# Antibody Fv design against ribosomal protein uS17

The target is small ribosomal subunit protein uS17 from an unclassified Planctomycetota bacterium.

Target sequence: MEAKAQATETARNSRRSAQGTVTSAGMNKSIGVRVERVVKHPKYNKYIRRHSKFIVHDEENAANVGDIVDIAECRPLSKTKRWRLLSVVKTAVDDGGAL

Starting Fv, numbered sequentially along each chain: VH: EVQLVESGGGLVQPGGSLRLSCAASGFNIESYGIHWVRQAPGKGLEWVARIYAFFDDTRYADSVKGRFTISADTSKNTAYLQMNSLRAEDTAVYYCAKLNPGKRSMALAVWGQGTLVTVSS VL: DIQMTQSPSSLSASVGDRVTITCRASQDISDSGRNYLAWYQQKPGKAPKLLIYWASNLQSGVPSRFSGSGSGTDFTLTISSLQPEDFATYYCQQSYSEPYTFGQGTKVEIK

Predicted starting complex, target first:
Amino acid sequence: MEAKAQATETARNSRRSAQGTVTSAGMNKSIGVRVERVVKHPKYNKYIRRHSKFIVHDEENAANVGDIVDIAECRPLSKTKRWRLLSVVKTAVDDGGAL
Amino acid sequence: EVQLVESGGGLVQPGGSLRLSCAASGFNIESYGIHWVRQAPGKGLEWVARIYAFFDDTRYADSVKGRFTISADTSKNTAYLQMNSLRAEDTAVYYCAKLNPGKRSMALAVWGQGTLVTVSS
Amino acid sequence: DIQMTQSPSSLSASVGDRVTITCRASQDISDSGRNYLAWYQQKPGKAPKLLIYWASNLQSGVPSRFSGSGSGTDFTLTISSLQPEDFATYYCQQSYSEPYTFGQGTKVEIK
């Protein structure tokens, strides 16, 4: 059973995925997502935070600023969109519309 | 409190230039972008331009394309509308506006009070 | 560009009347089950105020006497019982495709 699980782990080249926070939304079918990574500093054996920003395709306009989302690499949809929305993991608190 | 404040309007001669500012507070303009809508005296509303700074993406109405340039300084939380080659028909109150937060309707929920641009000899 | 046509251009009504304003888009403005149509109220000397988004959703803080309906290309704003403060010009706007075009407006006057 464990050897069977190890053998299936050698399968490769699934598209990469990430989890991040939506930082921009308003452009039709597009969201901006910030992904934080914690990496080990090569010299000081300390952990530091790194951030990447992604332009992510959101076909149904499902995500809003502040949402936590899962994203995955996809075939390029444009020069800047190589990621798509998989799911909204946690919704942000809605402030309502400003008046 | 979410607010937008326009400034920079005034009287200008045809062919002249003017730069409008839209100062935002209570939200980050990079998150929602800024739209400009104008209204000629006694007339209806006309969408003019918008910028989504996160996406580095701008769009213009055909009536202003090539003459107006929208930009943003996210460190000042301010958008700008550079208006060149102004014509009498550009005379209007210029509003900046922001999309409805949390609703992907693309409707404009927050408006400034407007700044008047008058183009006349 | 999507053209938005409102009817009527103006109307006169009494306090308490039911008022209906229509808006027609030159093409279908729906996507993924949503109609990208907004309604705004504008009083003289003031900025527009959002009333309705997605054709029928009431914006926060807007009185319940305002309602929106319709789908595809044909939309209606209804004021169920007109109040003195509803004296204004009303605009529809499509937010389906840029440029986000407005109707020409409907002026509501009290008799």
């Amino acid at each position: 059973m464990e050897a069977k699980a190890q053998a299936t782990e050698t399968a490769r080249n699934s598209r990469r995925s990430a989890q991040g926070t939506v930082t921009s939304a308003g452009m039709n079918k597009s969201i901006g997502v910030r992904v934080e990574r914690v990496v080990k500093h090569p010299k000081y054996n300390k952990y530091i935070r790194r951030h990447s920003k992604f332009i992510v395709h959101d076909e149904e306009n499902a995500a809003n600023v502040g949402d936590i989302v899962d994203i995955a690499e996809c075939r390029p949809l444009s020069k800047t969109k190589r990621w798509r929305l998989l799911s909204v993991v946690k919704t942000a608190v809605d402030d309502g519309g400003a008046l | 409190e979410v607010q937008l404040v326009e400034s920079g309007g005034g009287l200008v001669q045809p062919g002249g230039s003017l730069r409008l500012s839209c100062a935002a507070s209570g939200f980050n303009i990079e998150s929602y972008g800024i739209h400009w809508v104008r209204q000629a005296p006694g007339k209806g509303l006309e969408w003019v331009a918008r910028i989504y700074a996160f996406f580095d993406d701008t769009r213009y109405a055909d009536s202003v394309k090539g003459r107006f340039t929208i930009s943003a300084d996210t460190s000042k939380n301010t958008a700008y509308l550079q208006m060149n080659s102004l014509r009498a028909e550009d005379t209007a109150v210029y509003y900046c506006a922001k999309l409805n937060p949390g609703k992907r309707s693309m409707a404009l929920a927050v408006w400034g009070q407007g700044t008047l641009v008058t183009v006349s000899s | 560009d999507i053209q938005m046509t409102q009817s009527p251009s103006s109307l006169s009504a009494s306090v308490g009347d039911r008022v209906t304003i229509t808006c027609r888009a030159s093409q279908d403005i729906s996507d993924s089950g949503r109609n990208y149509l907004a309604w705004y109220q504008q009083k003289p000397g003031k900025a527009p105020k959002l009333l309705i988004y997605w054709a029928s959703n009431l914006q926060s803080g807007v009185p319940s006497r305002f309602s929106g309906s319709g789908s595809g290309t044909d939309f209606t704003l209804t004021i169920s019982s007109l109040q003195p403060e509803d004296f204004a010009t009303y605009y529809c706007q499509q937010s389906y495709s840029e440029p986000y075009t407005f109707g020409q407006g409907t002026k509501v006057e009290i008799k």

All structures and binding outcomes here are computed predictions, and none has been measured.

## 1. Heavy M106->T

Heavy M106->T, in CDR-H3, gives a poorer predicted binder than the starting design. Methionine lies against target loop residue N28, whereas threonine only grazes target G26. Hydrogen bonds from heavy Y52 to the target G26 backbone and from light Y36 to target N61 also disappear. The short, branched side chain probably lacks the necessary reach, and methionine stays.

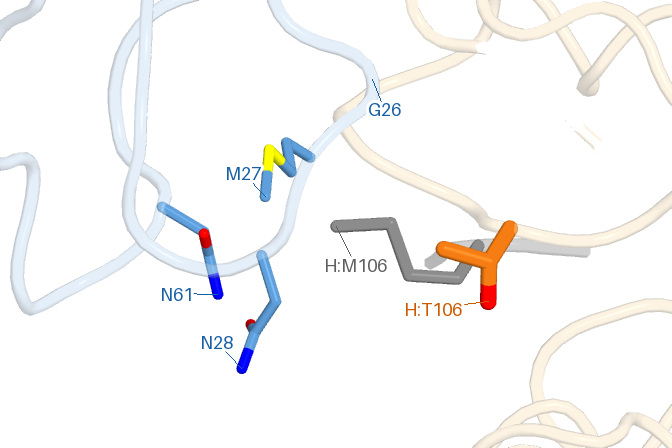
Heavy M106->T near target G26, M27, N28 and N61, with the old side chain gray, the new one orange and target residues blue. Only one of the repeated predictions is pictured each time, with dashes for its possible hydrogen bonds; the text goes by what most predictions agree on, which may be fewer bonds.

## 2. Heavy N100->R

With heavy N100->R in CDR-H3, the candidate scores level with the working design, still the starting sequence. Asparagine hardly meets target G97, while arginine rests against target G96 and hydrogen-bonds to its backbone. Losses elsewhere may offset this, including the light D31 salt bridge to target K29 and the light Y36 bond to target N61. The substitution is not adopted here.

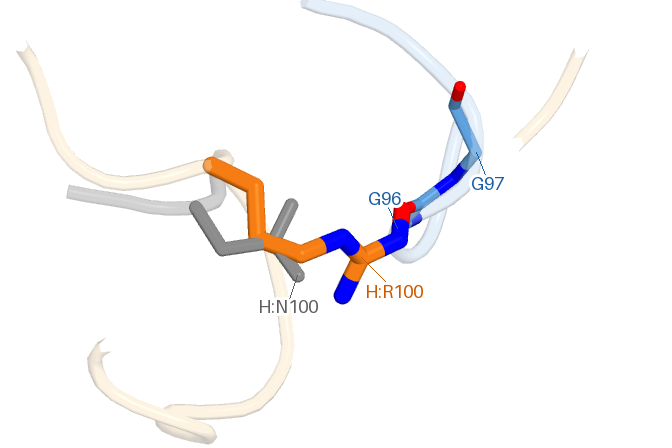
Heavy N100->R beside target G96 and G97.

## 3. Heavy S31->D

The CDR-H1 substitution heavy S31->D scores far below the working design and is dropped. Serine hydrogen-bonds to the target T23 backbone, uses its own backbone to bond with target S24 and A25, and touches target V65. The aspartate complex cannot be placed reliably. A larger, charged group plausibly fits badly so close to the target backbone.

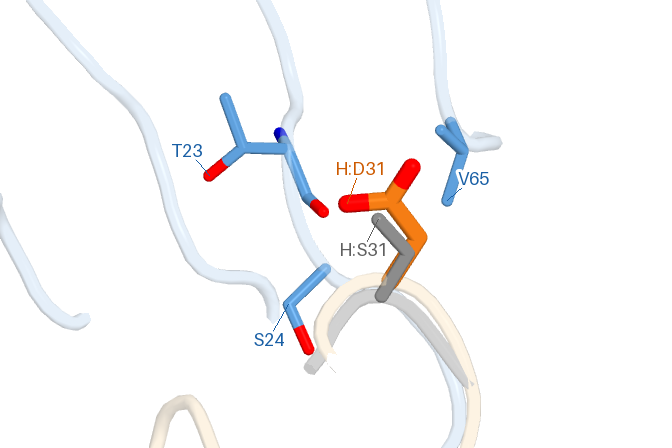
Heavy S31->D with target T23, S24 and V65.

## 4. Heavy S31->Y and heavy F55->P

Together, heavy S31->Y in CDR-H1 and heavy F55->P in CDR-H2 make a poorer predicted binder, and neither is kept. The phenylalanine had covered target S24, M27, S30, I31 and I55, and the serine had bonded along target T23 to A25. No dependable binding geometry emerges for the pair. Tyrosine may crowd its site, and proline removes a ring while constraining the loop, but their effects cannot be separated.

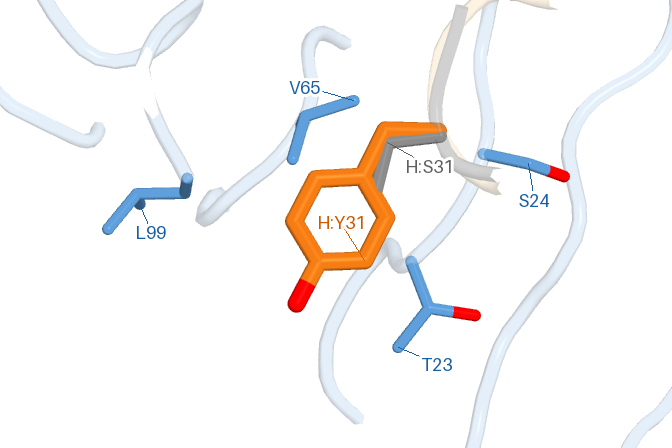
Heavy S31->Y with target T23, S24, V65 and L99.

## 5. Heavy Y32->F

Heavy Y32->F, in CDR-H1, leaves predicted binding about the same. Either ring sits against target V65, which suggests that this nonpolar contact has no need of the hydroxyl. The working design keeps tyrosine.

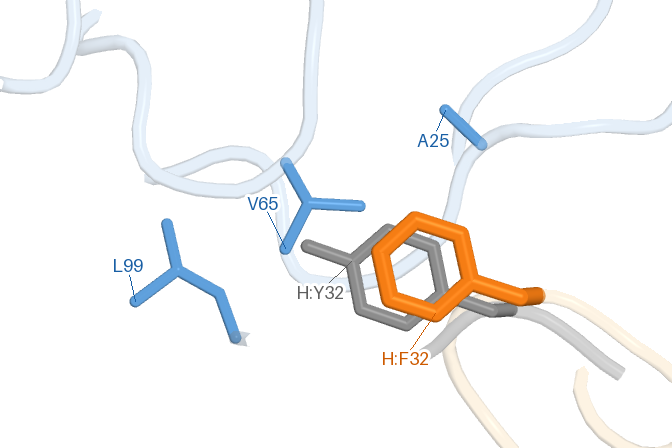
Heavy Y32->F near target A25, V65 and L99.

## 6. Heavy K103->P

The candidate with heavy K103->P in CDR-H3 scores on a par with the working design. Lysine forms a salt bridge with target D94, and proline makes no lasting contact. The bridge apparently adds little, as is common for charge pairs exposed to water. Lysine remains.

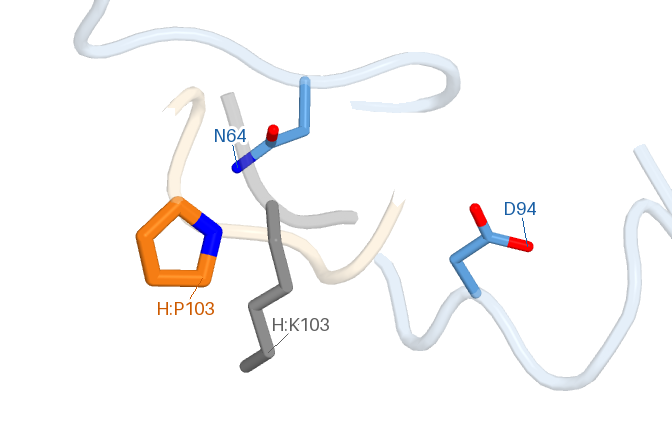
Heavy K103->P near target N64 and D94.

## 7. Light Q59->V

Light Q59->V, in CDR-L2, is neither a better nor a poorer predicted binder. Neither glutamine nor valine engages the target consistently here, so trading a polar side chain for a nonpolar one likely has little to act on. The working design is unchanged.

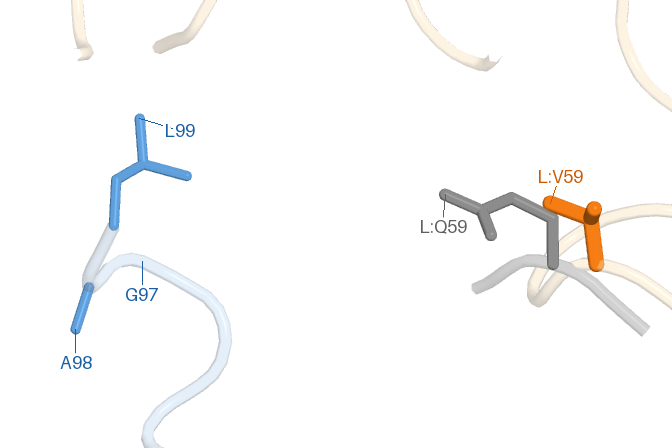
Light Q59->V with target G97, A98 and L99.

## 8. Heavy F54->W

Heavy F54->W, in CDR-H2, scores above the working design. Tryptophan keeps the phenylalanine's contacts with target strand residues S24, G32 and K53, extends to target I55 and hydrogen-bonds to target T23. Neighboring heavy F55 gives up its contact with target S24. The indole seems to suit these strands by offering both a broader face and a hydrogen-bond donor. This candidate becomes the working design.

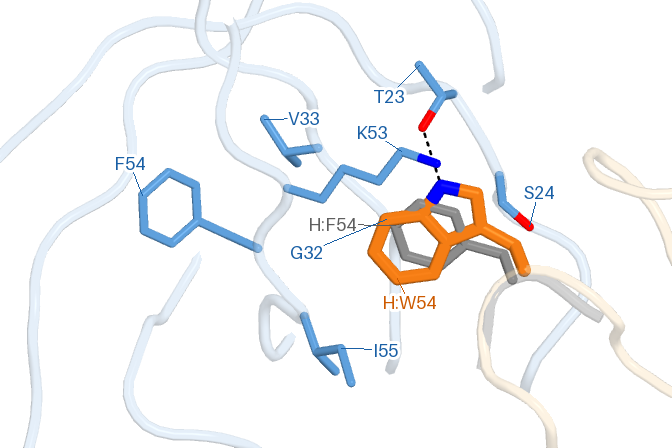
Heavy F54->W with target T23, S24, G32, K53 and I55.

## 9. Heavy M106->F

A better predicted binder results from heavy M106->F in CDR-H3. Where methionine met only target N28, phenylalanine spreads across target G26, M27, N28 and N61. Light S32 also gains a hydrogen bond to target E60, and light D31 no longer sits close to the like charge of target E59. Taken with the threonine result, this suggests that the space between these target loops rewards nonpolar bulk. Heavy F106 joins heavy W54 in the working design.

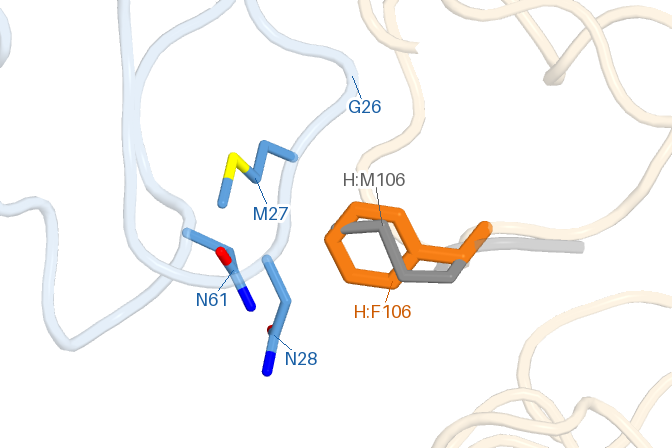
Heavy M106->F among target G26, M27, N28 and N61.

## 10. Heavy R104->N

Substituting heavy R104->N in CDR-H3 puts the candidate below the working design. Arginine forms a salt bridge with target D58 and hydrogen-bonds to target N61 and the backbone of target A25, M27, S30 and A63. Asparagine bonds to target N64 and the backbone of target N61 and A63, but loses the salt bridge and the links to target A25, M27 and S30. Arginine's length and charge probably let it tie both target loops together, and it is retained.

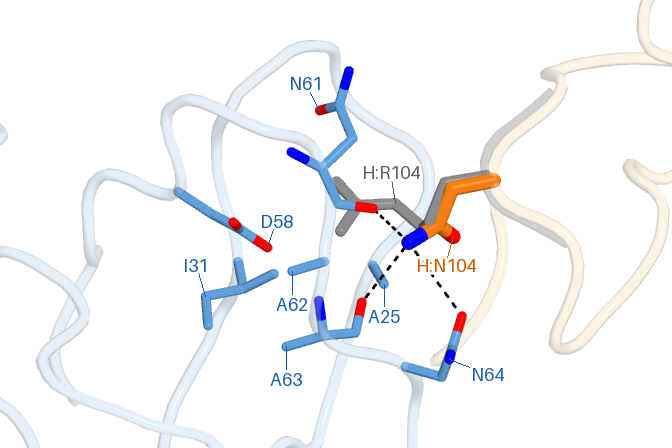
Heavy R104->N with target A25, D58, N61, A63 and N64.

## 11. Heavy N100->R and light S32->N

Combining heavy N100->R in CDR-H3 with light S32->N in CDR-L1 yields a better predicted binder. Heavy N100 had no persistent contact, while arginine leans on target A98. Light S32 had hydrogen-bonded to target E60; asparagine lies against that residue and bonds to the target E59 backbone instead.

The target's C-terminal tail is also held more fully, with heavy K98 bonding to the target L99 backbone and heavy P101 meeting target A98 and L99. Arginine alone made no difference in candidate 2, but that was an earlier background, so neither substitution can take sole credit. Both enter the working design.

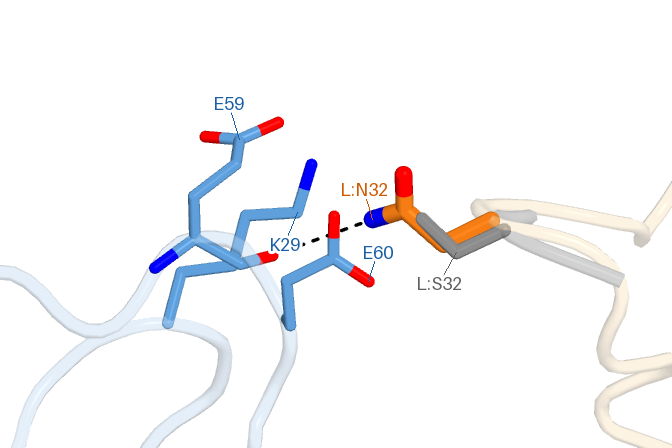
Light S32->N beside target K29, E59 and E60.

## 12. Heavy P101->S

Heavy P101->S, in CDR-H3, roughly matches the working design's predicted binding. Proline's nonpolar contacts with target A98 and L99 give way to hydrogen bonds from serine's side chain and backbone to the target L99 backbone. The tail appears to accept either kind of contact, and proline stays.

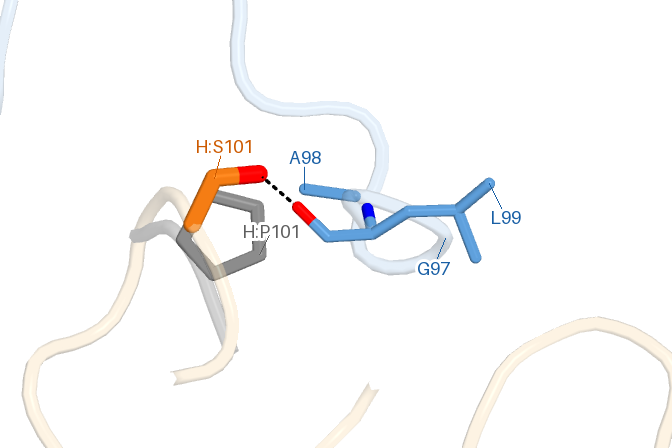
Heavy P101->S near target G97, A98 and L99.

## 13. Heavy S31->A

Predicted binding holds steady with heavy S31->A in CDR-H1. Alanine loses the side-chain hydrogen bond to target T23, but preserves the backbone bonds to target S24 and A25 and the contact with target V65. Set beside the aspartate result, this implies that a small, uncharged residue matters more than the hydroxyl. The working design retains serine.

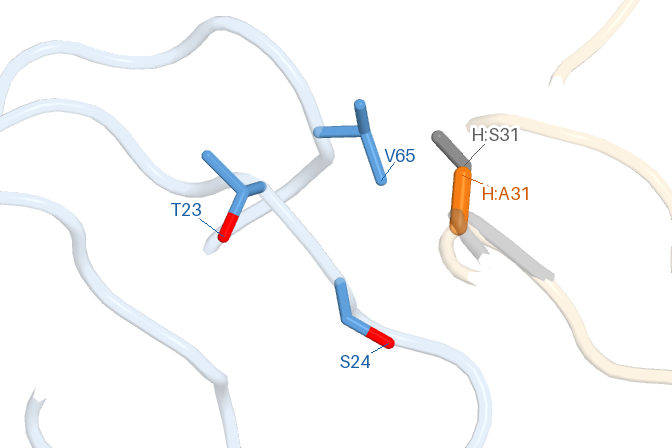
Heavy S31->A with target T23, S24 and V65.

## 14. Heavy W54->G and light D31->Q

The pairing of heavy W54->G in CDR-H2 and light D31->Q in CDR-L1 scores below the working design and is set aside. Glycine offers only a backbone hydrogen bond to target K53, giving up tryptophan's bond to target T23 and its broad cover of the strands. Glutamine merely brushes target K29, where aspartate made a salt bridge. Heavy S31 also loses its bond to target S24, and light N32 lets go of target E59 and E60. Either substitution could account for the decline.

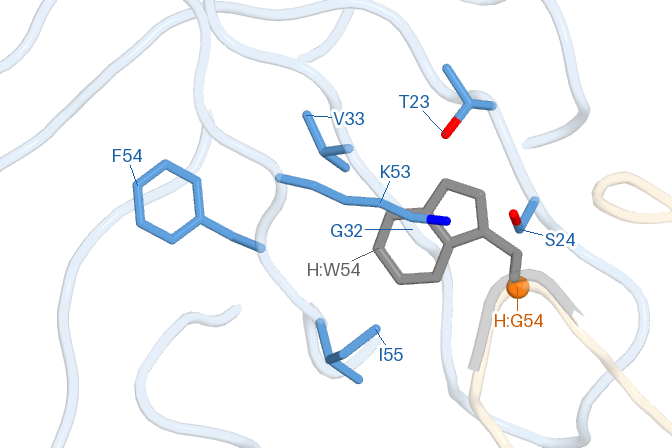
Heavy W54->G with target T23, S24, G32, K53, F54 and I55.

## 15. Heavy S31->Y and heavy F55->H

Heavy S31->Y in CDR-H1 with heavy F55->H in CDR-H2 is a poorer predicted binder. Tyrosine rests against target T23 but makes none of serine's hydrogen bonds. Histidine keeps phenylalanine's contacts with target M27 and I55 while losing target S24, S30, I31 and G32. Heavy W54 picks up contacts, including target V33, but heavy E30, D57 and K98 each lose one. Crowding at heavy 31 and a smaller, more polar ring at heavy 55 may both contribute. Neither is carried forward.

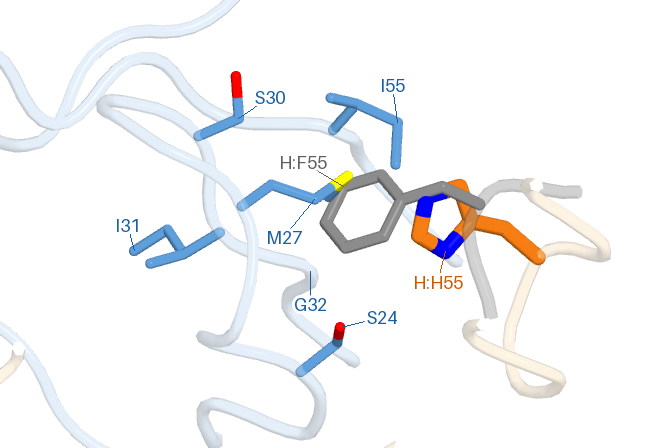
Heavy F55->H with target S24, M27, S30, I31, G32 and I55.

## 16. Light D31->Q

On its own, light D31->Q in CDR-L1 scores below the working design. The salt bridge to target K29 is replaced by faint contact with target K29 and E59. Light N32 loses its bond to the target E59 backbone, and heavy F106 loses touch with target M27. This isolates one half of candidate 14 and suggests that the negative charge helps seat the loop. Aspartate stays.

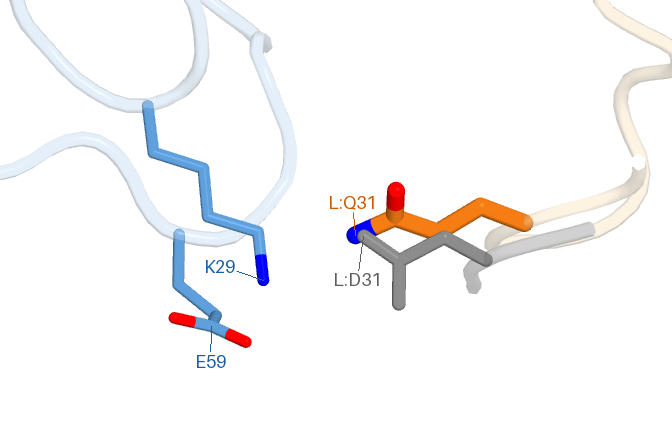
Light D31->Q beside target K29 and E59.

## 17. Heavy F55->L

Heavy F55->L, in CDR-H2, makes a much poorer predicted binder and is discarded. Leucine still reaches target M27 and I55, but not target S24, S30, I31 or G32. The bonds from heavy S31 to target S24 and from heavy K98 to target L99 vanish too. Hydrophobicity alone seems insufficient, and the broad, flat phenyl ring probably supplies the fit. The contacts do not explain why this drop exceeds that of the histidine pair.

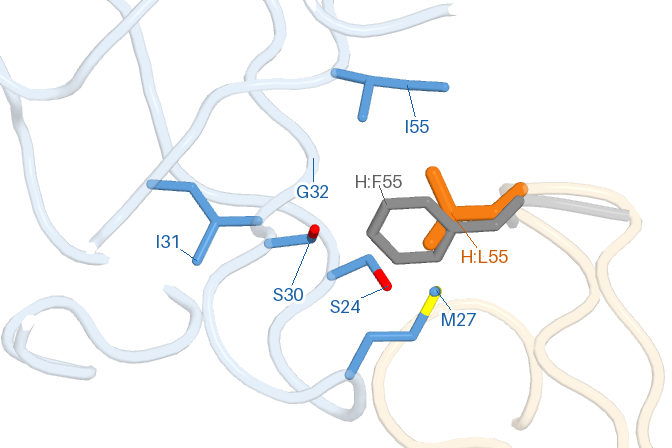
Heavy F55->L with target S24, M27, S30, I31, G32 and I55.

## The resulting design

The best design comes from candidate 11 and carries heavy F54->W, heavy N100->R, heavy M106->F and light S32->N. It is a far better predicted binder than the starting Fv, with moderate confidence in the modelled interface.

Final sequence: VH: EVQLVESGGGLVQPGGSLRLSCAASGFNIESYGIHWVRQAPGKGLEWVARIYAWFDDTRYADSVKGRFTISADTSKNTAYLQMNSLRAEDTAVYYCAKLRPGKRSFALAVWGQGTLVTVSS VL: DIQMTQSPSSLSASVGDRVTITCRASQDISDNGRNYLAWYQQKPGKAPKLLIYWASNLQSGVPSRFSGSGSGTDFTLTISSLQPEDFATYYCQQSYSEPYTFGQGTKVEIK

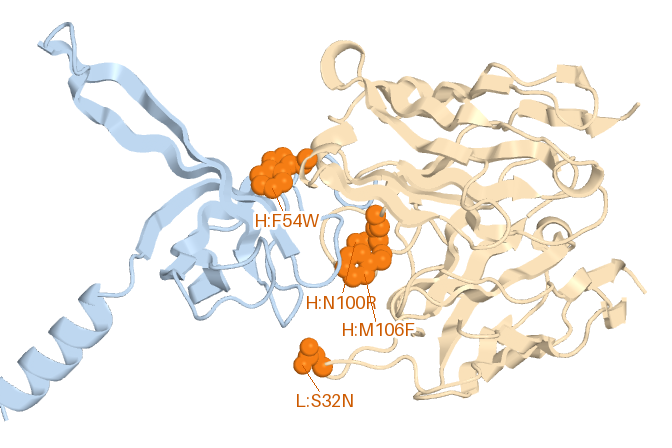
The whole final complex, with the target pale blue, the binder pale orange and side chains that differ from the start as orange spheres.

## What the target wants

The predictions favor large aromatic side chains over the target's strands and adjoining loops: tryptophan at heavy 54 near target T23 and K53, phenylalanine at heavy 55 against target M27 and I55, and phenylalanine at heavy 106 across target G26 to N28 and N61. They also favor arginine at heavy 104, facing target D58 and nearby backbone, and aspartate at light 31, facing target K29. Heavy 31 does best small and uncharged, with its backbone against target S24 and A25.

Heavy R100 and light N32 are supported as a pair, while heavy 32, 101 and 103 and light 59 tolerate the substitutions tried. The predictions argue against shrinking the aromatic residues, neutralizing heavy R104 or light D31, and putting negative charge, or probably bulk, at heavy 31.